Substitutions in a minibinder against pyridoxamine 5'-phosphate oxidase

The target was pyridoxamine 5'-phosphate oxidase from the Terrabacteria group.

Target sequence: MASWREFSQAAPEMATQARALLDAHKHKTMATLRRDGSPRISGIEIEFTGDDVTLGMMPESMKLRDVQHDPRIAIHSPSLGATNDEEAKTAPRWKGDAKFSGSLEAIPLPGEDAVPGSYFRVNISEVVLTHLSADGQELVIESWTPDHGQRSVNRT

Starting binder sequence: SSFRDQLIDIAKELIESKNPDVVIQRIKDLLEKNGISSKLLYNDPDDYTDEALKKFGKLILKKIQN

The predicted pose of the binder on its target:
Amino acid sequence: MASWREFSQAAPEMATQARALLDAHKHKTMATLRRDGSPRISGIEIEFTGDDVTLGMMPESMKLRDVQHDPRIAIHSPSLGATNDEEAKTAPRWKGDAKFSGSLEAIPLPGEDAVPGSYFRVNISEVVLTHLSADGQELVIESWTPDHGQRSVNRT
Amino acid sequence: SSFRDQLIDIAKELIESKNPDVVIQRIKDLLEKNGISSKLLYNDPDDYTDEALKKFGKLILKKIQN
Repeated sequence: MASWREFSQAAPEMATQARALLDAHKHKTMATLRRDGSPRISGIEIEFTGDDVTLGMMPESMKLRDVQHDPRIAIHSPSLGATNDEEAKTAPRWKGDAKFSGSLEAIPLPGEDAVPGSYFRVNISEVVLTHLSADGQELVIESWTPDHGQRSVNRT
Repeated sequence: SSFRDQLIDIAKELIESKNPDVVIQRIKDLLEKNGISSKLLYNDPDDYTDEALKKFGKLILKKIQN
């Protein structure tokens, strides 16, 4: 497992692109595991704080119960696109998707003024970045793990 | 009028409200206006219960008193 800093030091261009996609909007999509192992999808905001991706959860939230039982998570970059056919004609081109999986580790409140809640840093197991090649002709799929490092394939 | 007094008032309303989703957004807005991180307050409405929001309001009041 790795911190965001370890990932960014190992694959700096990949990390820059992944962070740009993650930061495109406030709200990401998060997967957690219910007690019976079934998936839950919820909204989440993340922060890049020091060496880490960090996040917080409200007391008694369903996703908090999930991660207290099983800390494994995945987070997908914001979904960006047109909300109707007219917007689809003028929307910017798809810039890619970023996602990462890992495990949450509890951390102290990040400051005196922090809202009461549970706060975590992410221990990363895998990062996946998908985007178009510079000429727009290929789909580029990049993955990173601490064990294998950065890998990339292109598809037409 | 002060940030602390406003937060106390909204937290009390959160505890007793029939529309907690509206009230919690006002807490988020107040925190952001005052430069305080409110990131944990983004949750889907189905991710919590009214009882959980009441407990959150009580935790806010407890923190302010300390």

All structures and outcomes were computational predictions, with each effect on binding computed from an interface score rather than measured in an experiment.

Round 1. A52R+L59M, both in the binder's third helix, scored below the starting design, which remained the parent sequence. A52 had rested against target E60. The arginine hydrogen bonded to that residue's backbone and reached target M62, but came close to target R65, where repulsion may have outweighed those gains. M59 kept the leucine's contact with target P59 and added P116, while binder N43 lost its hydrogen bond to target K63.

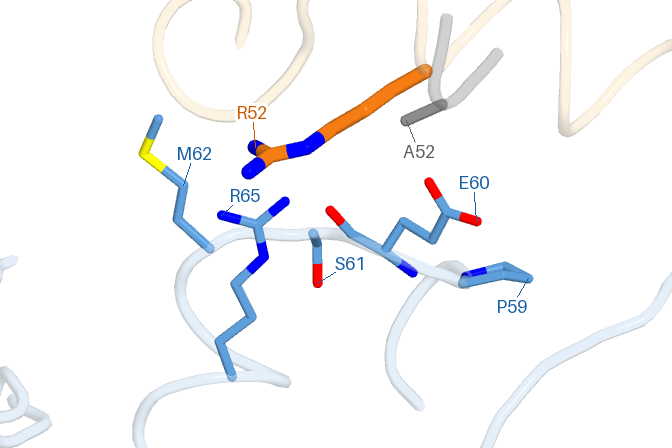
A52R beside target E60, M62 and R65, with the old side chain gray, the new one orange and target residues blue. Throughout, dashed lines are the polar contacts of just the one model drawn; a bond that most other predictions lack is treated as absent in the text.

Round 2. L53H+F56D, in the same helix, was predicted to diminish binding greatly. L53 had only grazed target M58, whereas F56 had covered a nonpolar patch of target M58, P59, V115 and P116. The variant could not be placed reliably on the target. A carboxylate would probably suit that patch poorly, although the histidine may have contributed.

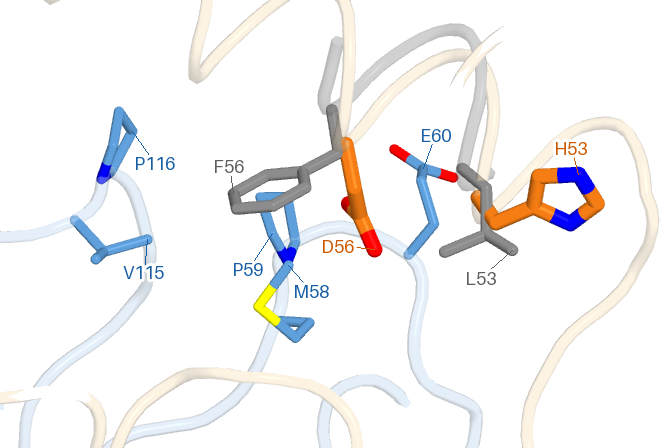
L53H+F56D with target M58, P59, V115 and P116.

Round 3. S37N, in the loop between the binder's second and third helices, scored far above the parent sequence and was carried forward. Serine had scarcely reached target E47 and V115; the longer asparagine hydrogen bonded to E47, a plausible source of the gain. Other contacts shifted too: binder L41 picked up target V115, binder Y42 left target I44 and E45, and binder F56 left target P116.

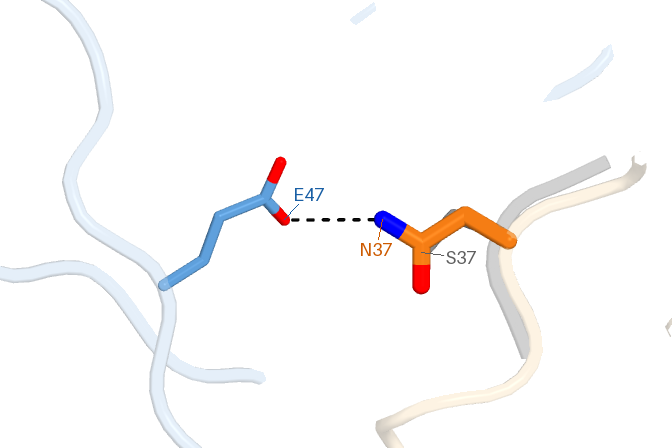
S37N next to target E47.

Round 4. K55Q, in the third helix, left the score essentially unchanged and was not kept. The lysine had formed a salt bridge with target E60, which glutamine only brushed. That ion pair apparently contributed little, as is common when water competes for the charges.

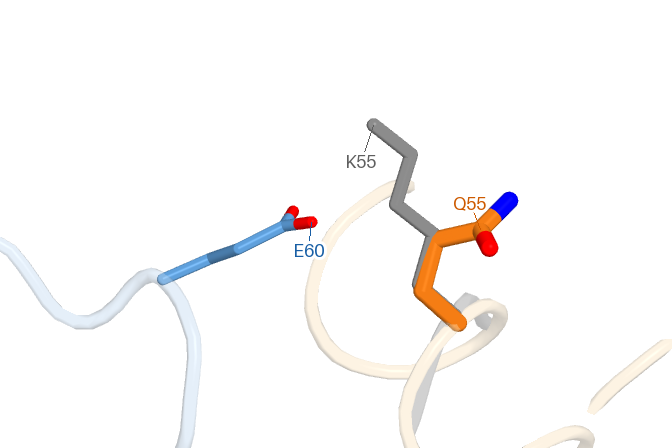
K55Q next to target E60.

Round 5. The loop substitutions D44R+D47Y were computed to be highly unfavorable. D44 had lain against target S42 and hydrogen bonded to the backbone of target G43. D47 had bonded to the backbone of target M62 and K63 and paired with that lysine's charge. No dependable complex emerged, suggesting that bulkier, nonacidic side chains could not replace at least one of these aspartates.

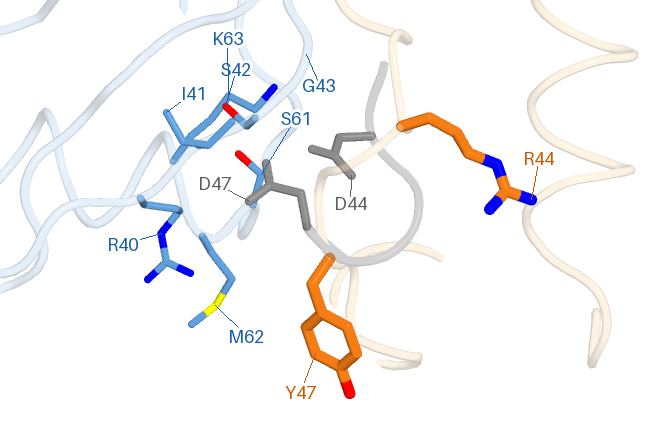
D44R+D47Y with target S42, G43, M62 and K63.

Round 6. With N37V+D46I, also in the loop, the design was far inferior by the score. Valine has no side-chain donor to replace the hydrogen bond from N37 to target E47, and D46 had made only glancing contact with target M62. Loss of that bond was a reasonable suspect, but the binding mode was uncertain and the two effects could not be separated.

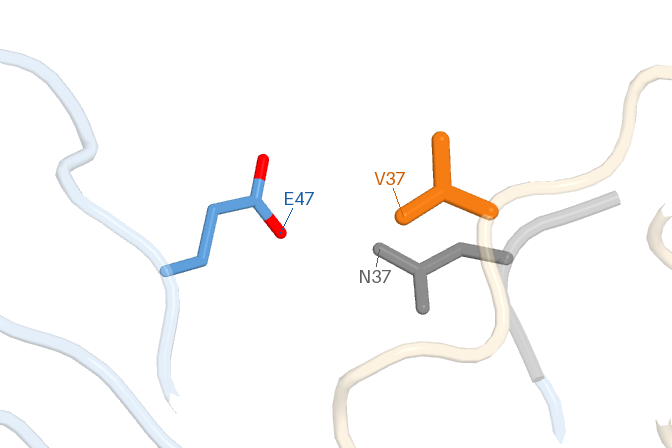
N37V beside target E47.

Round 7. D47F+F56V, in the loop and third helix respectively, scored far below the parent sequence. The first removed the carboxylate that had paired with target K63, and the second shrank the side chain covering target M58, P59 and V115. The model gave no trustworthy arrangement of the partners, and either loss might have been enough.

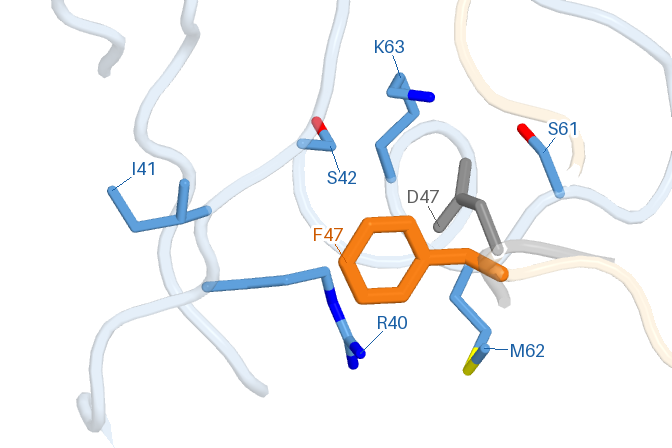
D47F with target S61, M62 and K63.

Round 8. For the loop pair L40P+N43I, the prediction was sharply diminished binding. L40 had sat against target strand residues G56, M57 and Y119 as well as V115, and N43 against target G43 and I44. Proline restricts the backbone and removes its amide hydrogen, so it may have distorted the loop, but there was no reliable complex in which to check this.

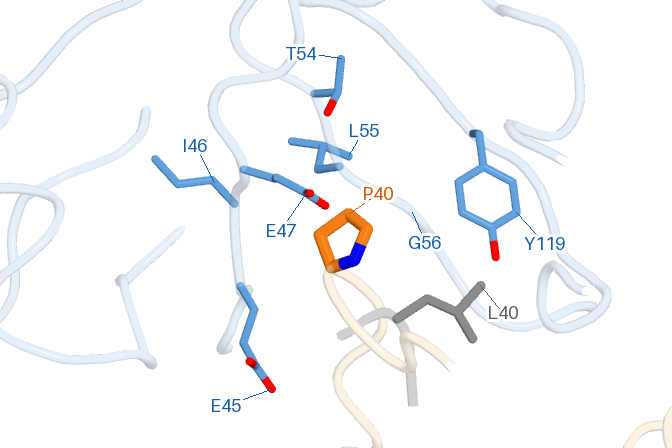
L40P, with the variant laid onto the earlier design's pose, near target E45, E47, G56 and Y119.

Round 9. R26K+L40P was computed to be strongly unfavorable. Position 26, in the binder's second helix, made no consistent target contact with either side chain. P40 still met target G56, M57 and Y119 but lost V115, while binder F56 and L59 gained target P116 and P59, respectively. These modest changes hardly explained the drop. Proline was common to this round and the previous one, which pointed to a backbone cost without isolating it.

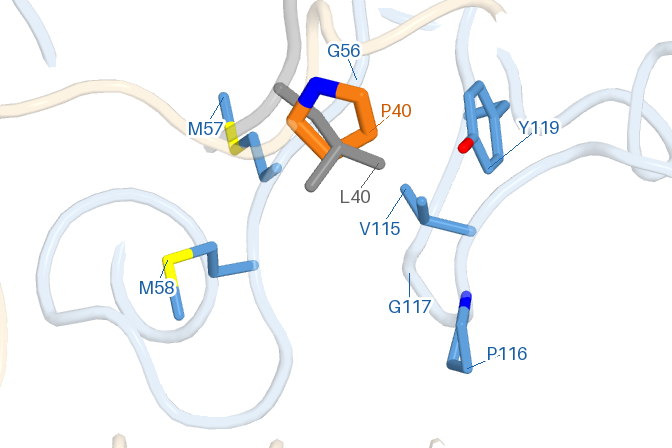
L40P among target G56, M57, V115 and Y119.

Round 10. A52I, in the third helix, was inferior by the score. Isoleucine pressed against target E60, which alanine had only skimmed in this parent sequence, and binder K39 and L59 gained contacts with target E47 and P59. More contact was thus no guarantee of improvement. Together with round 1, this suggested that position 52 favored a small residue.

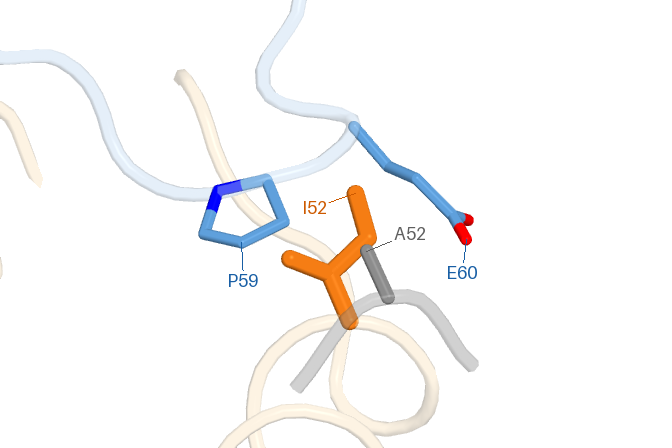
A52I beside target P59 and E60.

Round 11. The loop substitution Y42I scored below the parent sequence. Tyrosine had made only marginal contact with target M58, whereas isoleucine settled against target G43, I44 and E45. Its binder neighbor L41 lost target V115, however, so the branched side chain may have bought local packing at the expense of the loop's overall fit.

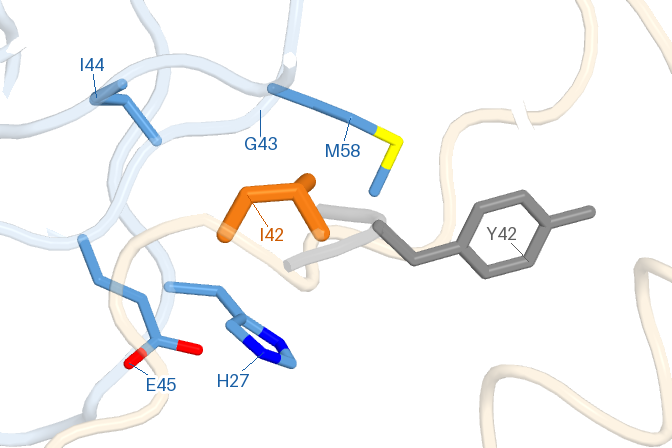
Y42I with target G43, I44, E45 and M58.

Round 12. D44V, on its own, was predicted to diminish binding severely. The aspartate's contact with target S42 and its hydrogen bond to the target G43 backbone both disappeared, leaving valine hardly touching G43. Binder Y42 regained target I44 and E45 without making up the loss. This stretch of target strand seemed to need a polar partner for its backbone, consistent with round 5.

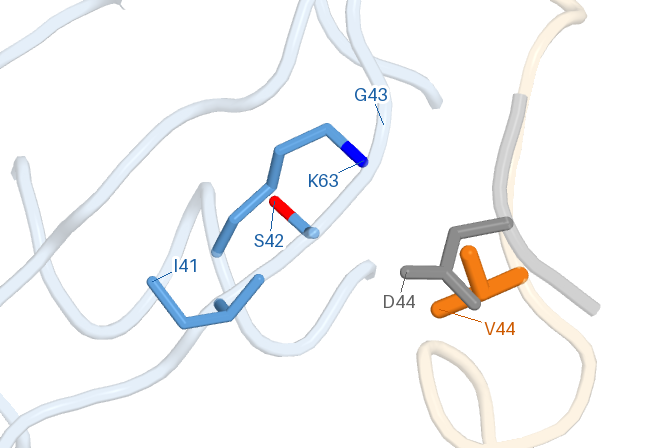
D44V near target I41, S42 and G43.

Round 13. L40N was computed to be unfavorable. Asparagine retained contact with target G56, M57 and Y119 and hydrogen bonded to Y119 and the P116 backbone, with a further main-chain bond to target M58. Both it and binder L41 lost target V115. The new bonds perhaps failed to repay the cost of stripping water from an amide in a largely nonpolar site.

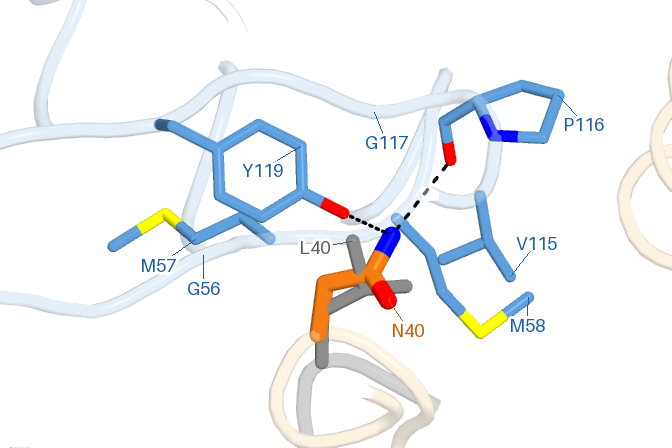
L40N among target G56, M58, V115, P116 and Y119.

Round 14. L40A+N43G was far inferior to the parent sequence by the score. A40 kept target G56 and Y119 and made a main-chain hydrogen bond to target M58, but gave up M57 and V115. Binder N43 had rested on target G43 and I44, whereas the glycine only brushed target G43 and K63. Reduced packing or a floppier loop could have been responsible.

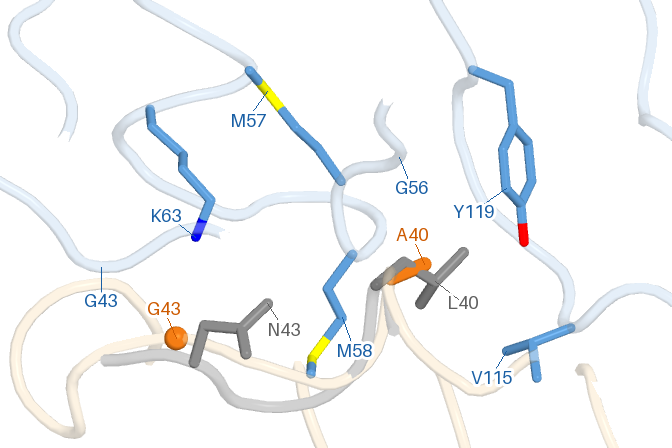
L40A+N43G with target G43, G56, M58, K63 and Y119.

Round 15. N43T scored below the parent sequence. Threonine exchanged the asparagine's contacts with target G43 and I44 for packing against target M58 and a hydrogen bond to target K63. The contacts offered no clear reason for the decline, though asparagine readily adopts loop conformations that are awkward for a beta-branched residue.

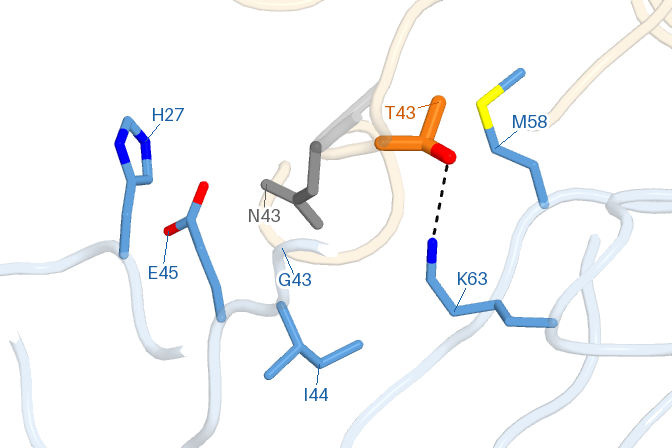
N43T with target G43, I44, M58 and K63.

Round 16. S1M+I60L was predicted to boost binding, and this variant became the parent sequence. Neither residue at the binder's N terminus engaged the target consistently. In the third helix, L60 just reached target P116, where I60 had made no lasting contact. Elsewhere, binder N43 gained packing and a hydrogen bond with target H27, binder K39 gained target E47, and binder F56 lost target P59. The benefit may have been indirect and could not be assigned to either substitution.

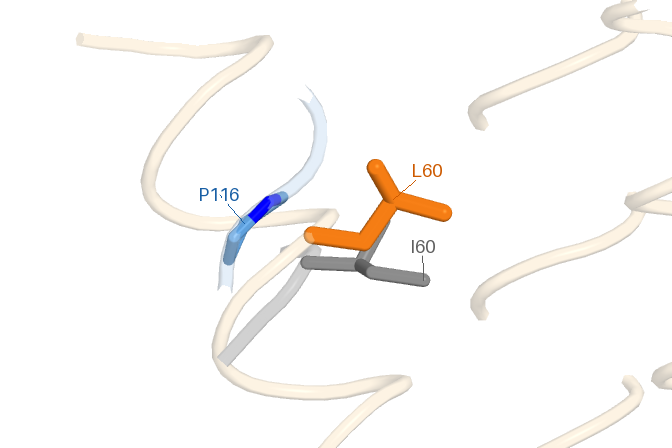
I60L beside target P116.

Round 17. L40A, now alone, scored about level with the parent sequence and was not adopted. Leucine had touched target G56, M57, M58, V115, G117 and Y119, of which alanine kept only G56 and Y119. Binder N43 switched its hydrogen bond from target H27 to target K63. The leucine's bulk thus appeared dispensable, casting suspicion on N43G in round 14, although the parent sequence had since changed.

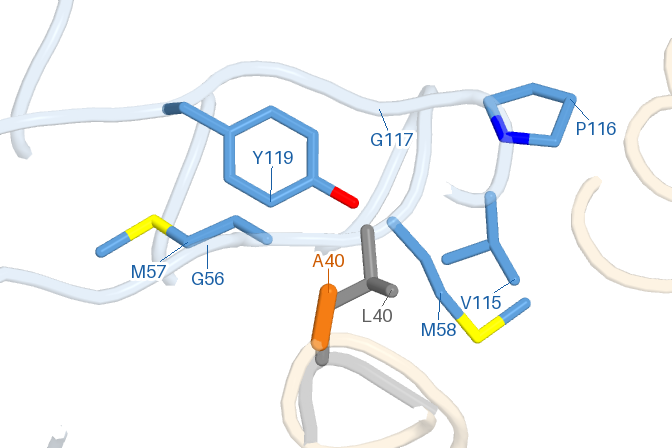
L40A among target G56, M57, M58, V115 and Y119.

Round 18. L59M made no appreciable difference to the score, and leucine was retained. Both side chains lay against target P59, which seemed to accept either nonpolar partner. Allowing for the different background, this made A52R the likelier cause of the decline in round 1.

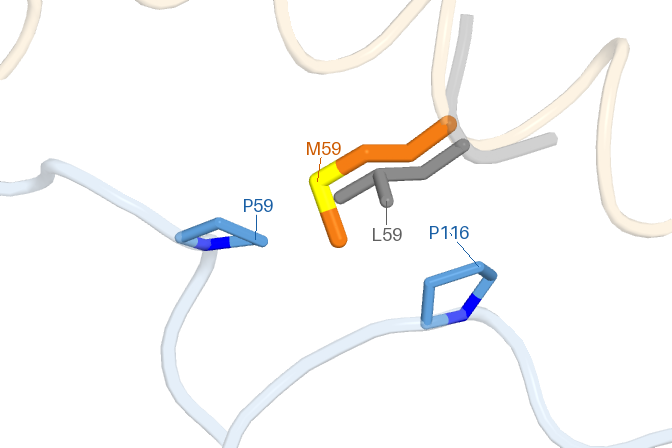
L59M near target P59 and P116.

Round 19. The loop substitutions K39D+L41F were computed to be very unfavorable. K39 had lain against target E45 and E47, and aspartate put a negative charge beside both. F41 kept the leucine's contacts with target M58 and V115, while binder N43 lost target H27 and E45. Charge repulsion was the simplest reading, though the larger ring might also have displaced the loop.

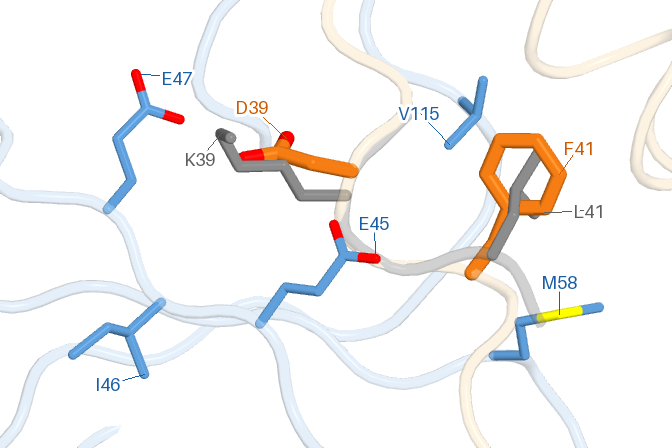
K39D+L41F with target E45, E47, M58 and V115.

The best design came from round 16. It carried S1M+S37N+I60L, was far superior to the starting design by the score, and had a confidently predicted interface.

Final binder sequence: MSFRDQLIDIAKELIESKNPDVVIQRIKDLLEKNGINSKLLYNDPDDYTDEALKKFGKLLLKKIQN

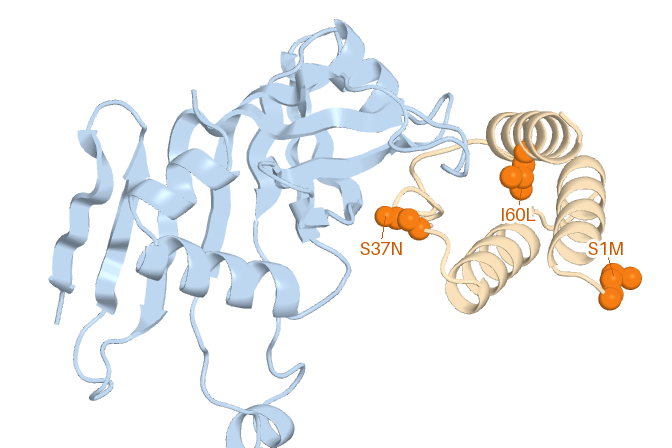
The final complex, with the target pale blue, the binder pale orange and the side chains changed by S1M+S37N+I60L shown as orange spheres.

Overall, the predictions favored a binder loop with well-placed polar groups: asparagine at 37 to hydrogen bond with target E47, and aspartate at 44 to meet the backbone of target G43. Asparagine was also preferred at binder position 43, and tyrosine over isoleucine at 42. Binder D47 against target M62 and K63, and binder K39 beside target E45 and E47, looked important too, though only paired substitutions tested them.

Around target M58, P59, V115 and P116, the models favored nonpolar side chains, supplied by binder L40, L41, F56 and L59. Alanine served about equally at 40 and methionine at 59, while the evidence for F56 again came from pairs. Binder M1 and L60 were favored together, and the salt bridge from binder K55 appeared optional. The predictions argued against proline or asparagine at binder position 40, bulk at 52, an acid at 39 or 56, and replacing the loop's hydrogen-bonding side chains with hydrophobic ones.